Design review of a minibinder against RNA 2',3'-cyclic phosphodiesterase

The target was RNA 2',3'-cyclic phosphodiesterase.

Target sequence: MRCFVAVDLAPELRKKVEALQKELAGLNTKLVEPENLHFTLKFLGEVDEDIVNKIRYILKDVAGSHMQFFTEIAGVGVFPNDKFIRVVWLGEGQKDISDNKPSLINLQSIVNEALSGLFNKEKSSSHLTLARVRSQTYREEIIKFLNRHKSINAGTMKVNCIKLKKSVVTSKGPVYEDVDVFELGHDNRRKAC

Starting binder sequence: MSARSLLDNLLSQKEDDPDEALMRLASYAKNFVEEDDPEFNEQLRRLLEKIEKGEFKDDKEWDKLQKKFIDVIKKKVEEEEAQ

The two are predicted to dock like this:
């Protein structure tokens, strides 16, 4: 099965992010379905059940060792660049790995390291895809969107779990399913200790 | 870092999101050098330069770029693993 490790967009931010996506509608774009909005921590590709069991064990340990946290969801951008736009994305306020403050980009680095015995290590990059761009016809309108939201802060997201997801590619695009949910640590678990 | 790791990185995401997979590959490969293969290094450099400059006629040229990356890297992997 094709798997990836992710953090889904927190429900409390969904309406704000959907409002951003509406501004991109009708610009020859394919909007990511609201239930599919996520930050990928690591792509795993095609894996068999024996490897999935090893991944579960590792991710359970990672999640159990990492406290739940809040992170700022901020910034918009495009790939590959503003002269030729294929993807429009929403970012995390923290752009680089840091020892001061937990973040999705830090968590991504931790997951990448924990899985390095099974999968190649990668440089961390944190983003949430809003839309895919199907033509360059409305590139200038997408540039206007970027300028309107240059300093956007979409809010604070609570990160309380990581998920192992599987992807099935269909004629209408990928369909995602939760394979496992791994809860991050929280104070109530260890309060009495 | 190896040609196999470039290929594995690209293929892990390409079916779900080929544009993002290409951007991840470009980031991952930016400092990649095969010490004894200047032809491969030059091919890789040219592909990365195209992504960075964003000089494409149309979306079909962009979509073909991913296939070109796959073909260049697959050939290199086959050469290394065949000895």
């Amino acid at each position: 099965m094709r798997c990836f490790v992710a953090v889904d967009l927190a429900p409390e931010l969904r309406k704000k992010v959907e409002a951003l996506q509406k501004e991109l509608a009708g610009l020859n774009t394919k909007l990511v379905e609201p239930e599919n909005l996520h930050f990928t921590l690591k792509f795993l590709g095609e894996v068999d059940e024996d490897i999935v069991n090893k991944i579960r064990y590792i991710l359970k340990d990672v999640a159990g060792s990492h406290m739940q946290f809040f992170t700022e969801i901020a910034g918009v951008g495009v790939f590959p660049n503003d002269k030729f736009i294929r993807v429009v994305w929403l970012g995390e306020g923290q752009k680089d790995i840091s020892d001061n403050k937990p973040s999705l980009i830090n968590l991504q680095s931790i997951v990448n390291e924990a899985l390095s015995g099974l999968f190649n290590k990668e440089k961390s990059s944190s983003h949430l895809t809003l839309a895919r761009v199907r033509s360059q016809t409305y590139r200038e309108e997408i540039i206007k969107f970027l300028n309107r939201h240059k300093s956007i802060n979409a809010g604070t997201m609570k990160v309380n779990c990581i998920k192992l997801k599987k992807s099935v590619v269909t004629s209408k695009g990928p369909v995602y399913e939760d394979v496992d949910v791994f809860e991050l640590g929280h104070d109530n678990r260890r309060k009495a200790c | 870092m190896s040609a196999r790791s470039l290929l594995d990185n690209l293929l892990s995401q390409k079916e779900d999101d080929p544009d993002e997979a290409l951007m991840r590959l470009a980031s991952y490969a930016k400092n990649f050098v095969e010490e004894d293969d200047p032809e491969f290094n030059e091919q890789l450099r040219r592909l990365l330069e195209k992504i960075e400059k964003g000089e494409f006629k149309d979306d079909k040229e962009w979509d073909k770029l991913q296939k070109k990356f796959i073909d260049v890297i697959k050939k290199k992997v086959e050469e290394e693993e065949a000895q």

Every structure and outcome described here was computed, and no affinity was measured.

The first candidate made the changes S5E/M23L/D63K to the starting binder. S5, in helix 1, grazed target N120; M23, in helix 2, rested against target F79 and P80; and D63, in helix 4, formed a salt bridge with target R86. The variant was predicted to lower affinity sharply. E5 and L23 kept the same neighbours, while K63 had no lasting contact. Putting a positive charge near the arginine may have hurt, though an altered fit at position 23 could also have contributed.

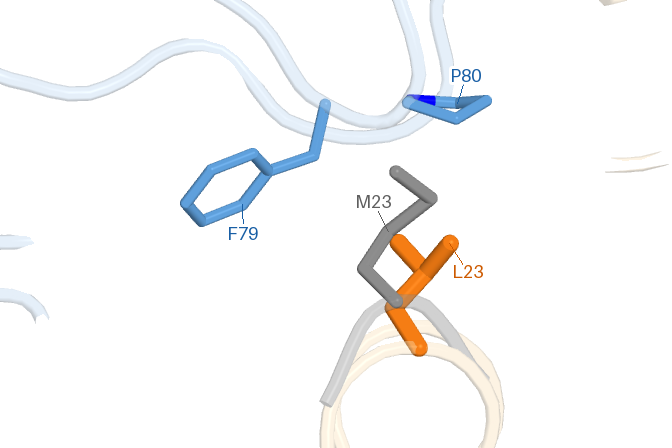
M23L beside target F79 and P80, with the old side chain gray, the new one orange and the target's residues blue. Each close-up shows one of several predicted models, with close polar atoms joined by dashes; the discussion ignores those that don't recur across predictions.

The next candidate was L11W/R24Y/D59E. L11 had no regular partner on the target. R24, in helix 2, lay against target F43 and paired with target E122, while D59, in helix 4, made a salt bridge to target R86 and a hydrogen bond to target Q136. This variant was expected to bind less tightly than the starting design, which remained the current lead. W11 found no partner, and E59 kept the salt bridge while reaching target S135 and the Q136 backbone. Y24 retained F43 and hydrogen-bonded to target H127, but gave up E122. That lost charge pair, or the extra length at 59, may have outweighed the new contacts.

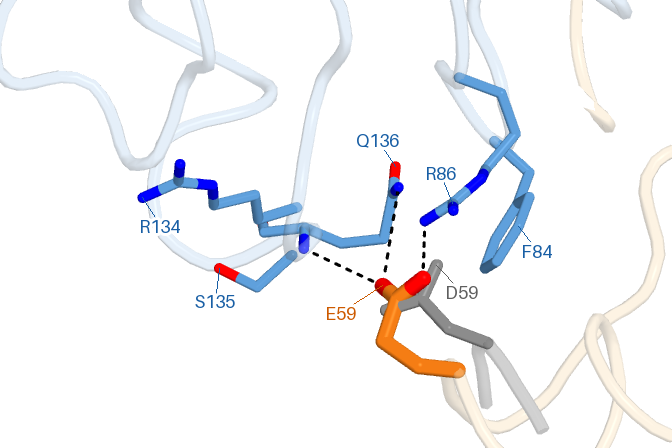
D59E among target F84, R86, R134, S135 and Q136.

E15L/D59R changed a helix 1 glutamate that skimmed target R2 and V169, along with the aspartate that held target R86 and Q136. In the prediction, this form performed far worse than the current lead. It could not be placed reliably on the target, so there were no new contacts to read. An arginine at 59 would have faced target R86 and R134, making charge repulsion a plausible cause.

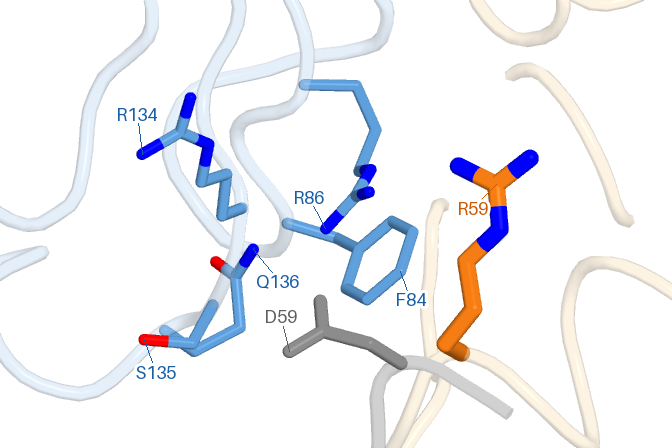
D59R near target R86, R134 and Q136.

E15Q/E20V revisited the lightly engaged E15 and replaced E20, a helix 2 residue that hydrogen-bonded to target H127 and T129. The pair was predicted to be strongly affinity-lowering. No dependable binding mode emerged. Valine can neither reach as far as glutamate nor make side-chain hydrogen bonds, so position 20 was the likelier cause, although the charge at 15 was removed too.

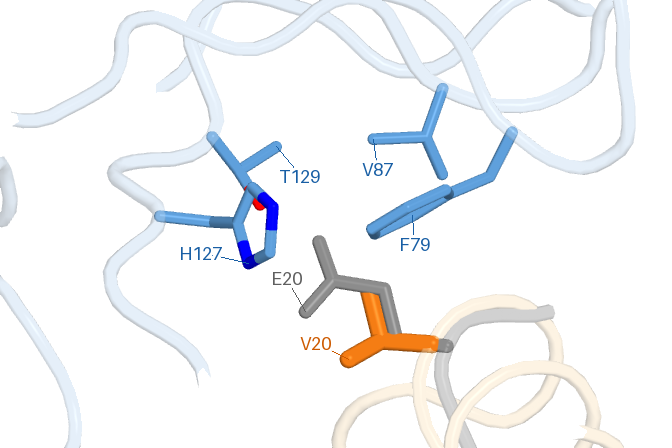
E20V with target F79, V87, H127 and T129.

In P18R/F56L, the proline in helix 2 had no persistent target contact, and F56, in the loop before helix 4, leaned on target F84. The variant was modelled as binding much less tightly than the current lead. Its position on the target was uncertain. Leucine may have been a poor substitute in the aromatic pairing, or losing proline may have unsettled the start of helix 2 while adding positive charge near an arginine-rich surface.

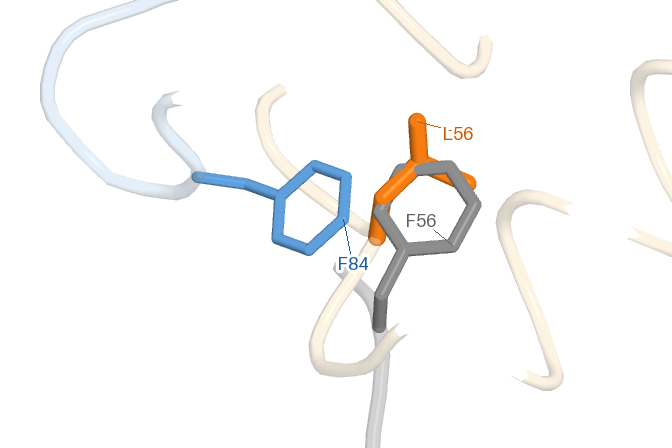
F56L next to target F84.

D59Y/D63E altered both helix 4 aspartates that paired with target R86, including the one bonded to target Q136. This form was computed to perform far worse than the current lead. Y59 spread across target F84, R86, R134 and S135 and made hydrogen bonds to R86, Q136 and the nearby backbone, whereas E63 made no stable contact. The tyrosine's many contacts did not explain the result. Perhaps its bulk fitted poorly, or losing both salt bridges at once cost too much.

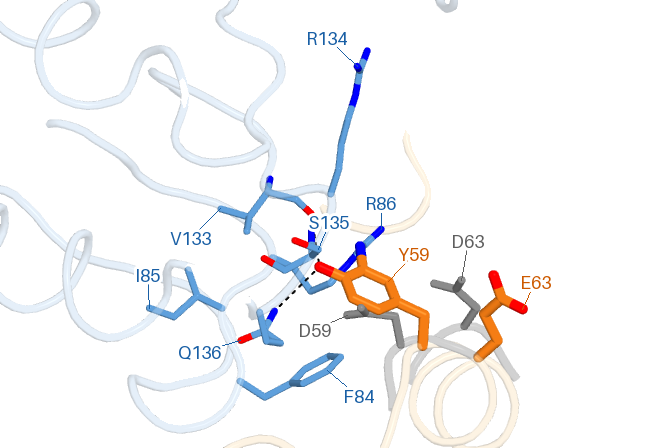
D59Y and D63E beside target F84, R86 and the stretch from V133 to Q136.

S27R/Y28H/N31Y changed the later part of helix 2, where S27 brushed target K123 and neither Y28 nor N31 had a consistent partner. The variant was predicted to enhance affinity and became the current lead, with all three changes carried forward. R27 lay against target S125, H28 met target E122 and hydrogen-bonded to the K123 backbone, and Y31 rested on K123. Elsewhere, binder E52 gained a backbone hydrogen bond with target N81, and binder D19 lost touch with target V87. The gain probably came from engaging a target loop that this part of the helix had hardly used, though no single change could be credited.

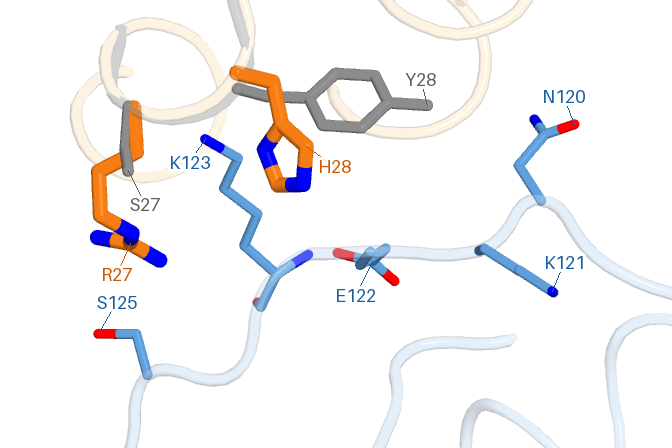
Y28H and S27R along target N120, K121, E122, K123 and S125.

On that new background came N9L/D59N. N9, in helix 1, only skirted target N120 and E122, and D59 still bonded to target R86 and Q136. This variant was expected to bind more tightly than the current lead and replaced it, so both changes were kept. L9 settled against E122, N59 hydrogen-bonded to R86 and the backbone of target R134, and binder E20 picked up close contact with target H127. Leucine may have covered the hydrocarbon part of E122, while asparagine preserved aspartate's size and polarity. A charge at 59 was evidently dispensable here, but either change could have supplied the gain.

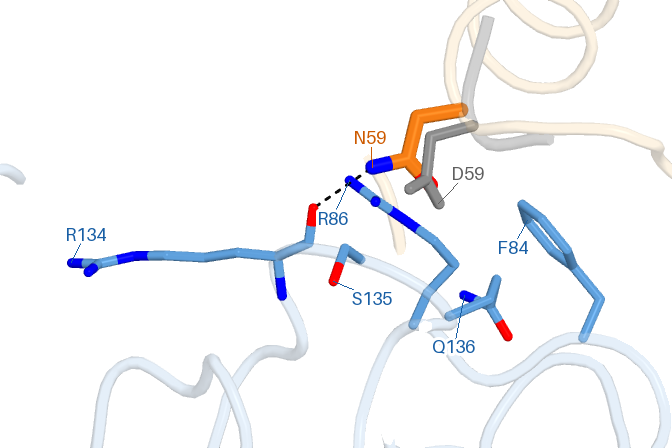
D59N among target F84, R86, R134, S135 and Q136.

S12L/D17S/D19A spanned the turn from helix 1 into helix 2. S12 touched target F43 and made a backbone hydrogen bond with target R2, while D17 and D19 formed salt bridges with target R132 and R86, respectively. This form performed far worse than the current lead in the prediction. No trustworthy complex was obtained. Leucine may have crowded a site suited to serine, and the other changes removed acidic partners from the target's arginines.

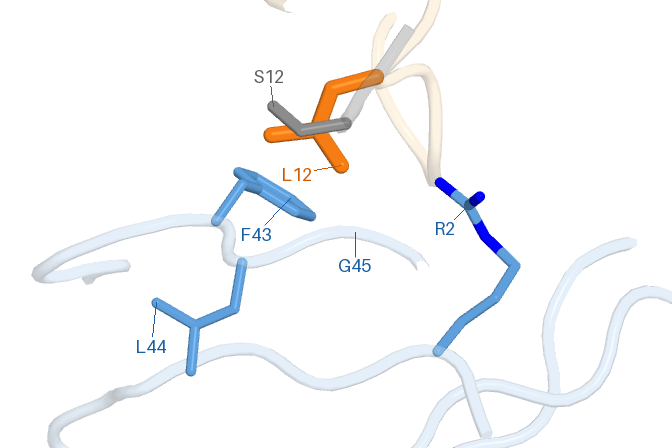
S12L drawn on the current lead's pose, with target R2, F43, L44 and G45.

M1Y/D16T/E20Q followed. M1 made only glancing contact with target K121. D16, in helix 1, paired with target R2, touched F43 and hydrogen-bonded to S167; E20 by now lay against target V87, bonded to H127 and T129, and paired with R132. The combination was predicted to reduce affinity greatly. It had no well-defined placement. Threonine and glutamine can both hydrogen-bond but carry no charge, which suggested that the acid at 16, at 20 or at both mattered.

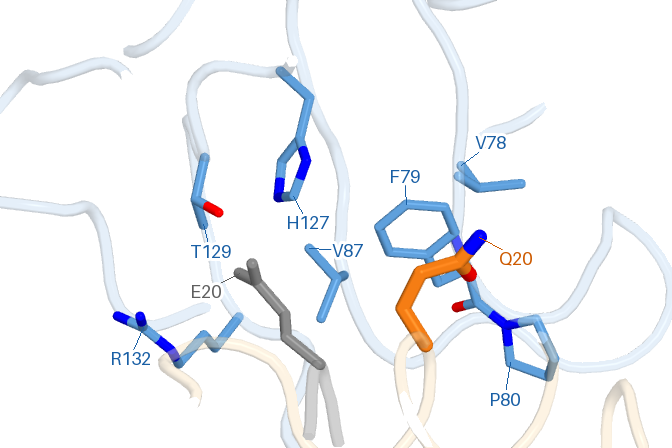
E20Q drawn on the current lead's pose, with target F79, V87, H127, T129 and R132.

D17S/D58S changed two loop aspartates, the first paired with target R132 and the second just within reach of target F84. The variant was modelled as binding about as tightly as the current lead and was not adopted. S17 only grazed R132 and target F43, S58 stayed marginal, and binder E20 lost its contacts with target H127. The D17 salt bridge thus appeared expendable, perhaps because E20 still paired with R132. This also pointed to S12L or D19A as the likelier trouble in S12L/D17S/D19A.

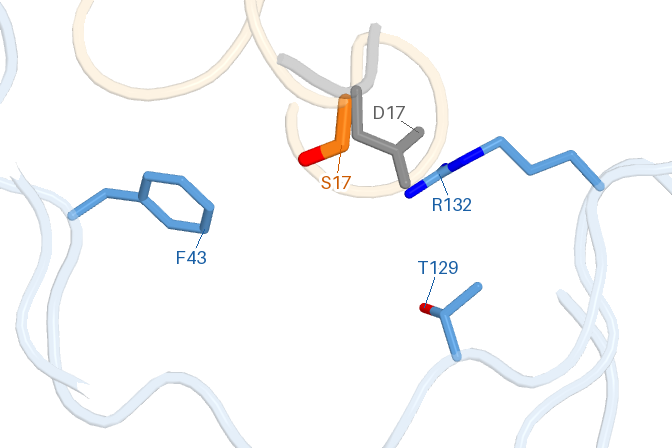
D17S near target F43, T129 and R132.

Q13R/R46K replaced a helix 1 glutamine lying on target F43 and a helix 3 arginine with no sustained target contact. This form was computed to perform far worse than the current lead. R13 still lay on F43 and K46 stayed unengaged, but binder D8 lost its hydrogen bond to target N120 and binder E20 its salt bridge to target R132. Since R46K was conservative, the arginine at 13 seemed more likely to have disturbed the surrounding polar contacts.

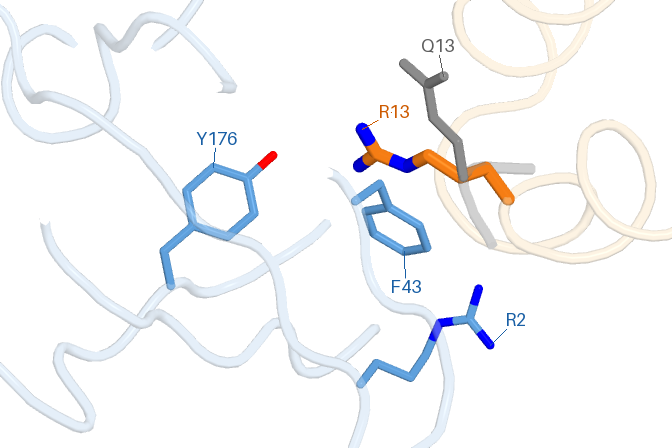
Q13R with target R2, F43 and Y176.

In D8S/Q13E/Y31F, the original residues hydrogen-bonded to target N120, lay on target F43 and rested on target K123, respectively. The variant was predicted to be markedly affinity-lowering. S8 let go of N120, while E13 and F31 kept their partners. Binder M23 shifted from target P80 toward H127, binder W62 reached target F79, and E20 again lost R132. With either charge at 13 accompanying that loss, glutamine may have mattered for holding its neighbours in place, although D8S was also a suspect.

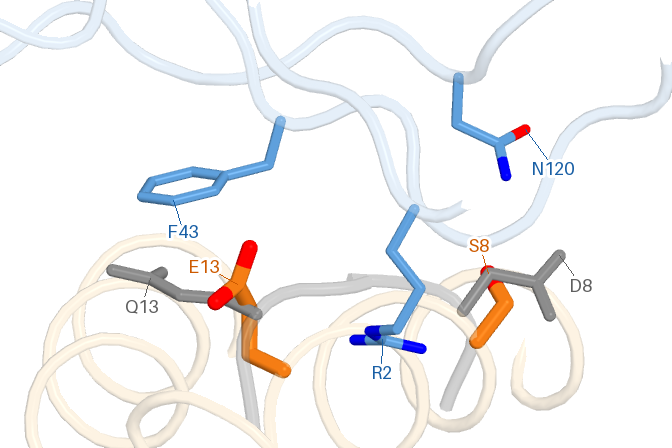
Q13E and D8S with target R2, F43 and N120.

D19N/I51Q/E52Y changed the aspartate paired with target R86 and two helix 3 residues that made backbone hydrogen bonds with target N81. This variant was expected to bind far less tightly than the current lead. The modelling did not settle on a complex. Neutralizing D19 may have been costly, especially with position 59 already uncharged, and a polar residue in place of I51 could have loosened the binder's own fold.

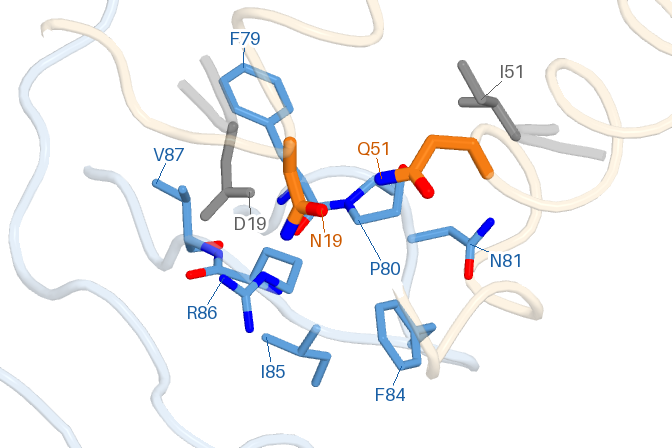
D19N and I51Q drawn on the current lead's pose, with target P80, N81, F84 and R86.

D19Y/M23I altered the same partner of target R86 and, one helical turn away, the methionine on target F79 and P80. In the prediction, this form performed much worse than the current lead. Its binding mode was unresolved. Like alanine and asparagine, tyrosine at 19 could not supply a salt bridge. Branched isoleucine, like leucine earlier, may also have fitted less well than flexible methionine.

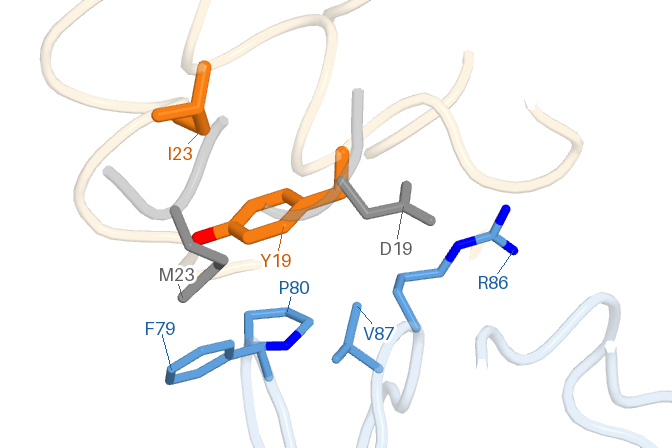
D19Y and M23I beside target F79, P80, R86 and V87.

Q13A/Y31D replaced the glutamine on target F43 and the tyrosine on target K123. The variant was predicted to lower affinity. A13 still touched F43, D31 formed a salt bridge with K123, and binder R27 gained a backbone hydrogen bond there. However, binder E20 moved against F43 and lost its bonds to target T129 and R132, along with its close fit on H127. Every replacement of Q13 had now coincided with losing the E20 salt bridge, which suggested that the glutamine helped position E20.

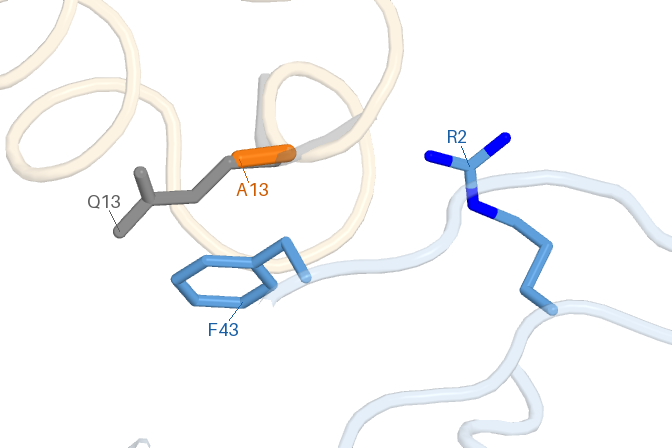
Q13A next to target R2 and F43.

The best design overall was the starting binder with N9L/S27R/Y28H/N31Y/D59N. It was predicted to bind better than the start, and its interface was modelled with confidence.

Final binder sequence: MSARSLLDLLLSQKEDDPDEALMRLARHAKYFVEEDDPEFNEQLRRLLEKIEKGEFKDNKEWDKLQKKFIDVIKKKVEEEEAQ

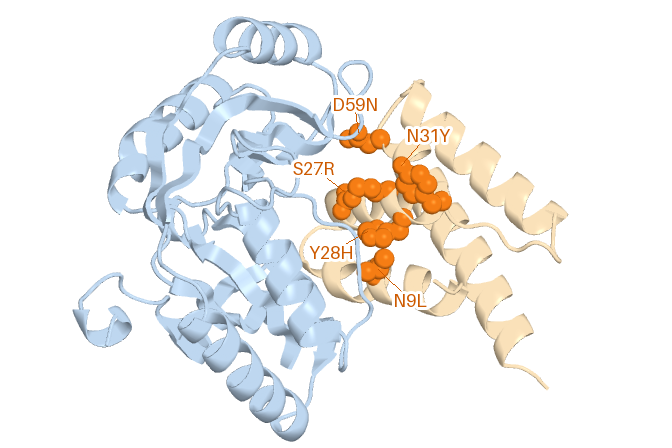
The whole final complex, with the target pale blue, the binder pale orange and the side chains that differ from the start shown as orange spheres.

Taken together, the predictions favored acidic binder residues facing the target's arginines: D16 at R2, D19 at R86, and E20 at R132, where it also reached H127 and T129. Around target F43 they favored a small residue at binder position 12 and glutamine at 13. Binder M23, F56 and W62 supplied nonpolar cover for target F79, P80 and F84, and a short polar side chain suited position 59. The improved designs engaged the target loop from N120 to S125 more fully, adding L9, R27, H28 and Y31 to the contacts made by binder D8 and R24.

The predictions disfavored candidates that removed the acid at 16, 19 or 20, replaced Q13, put branched side chains at 23, enlarged position 59, or brought positive charge toward target R86. The aspartates at 17 and 58 could be given up with little predicted effect. Since every candidate combined changes, these position-level preferences remained inferences, and extra contacts alone were a poor guide to the predicted outcome.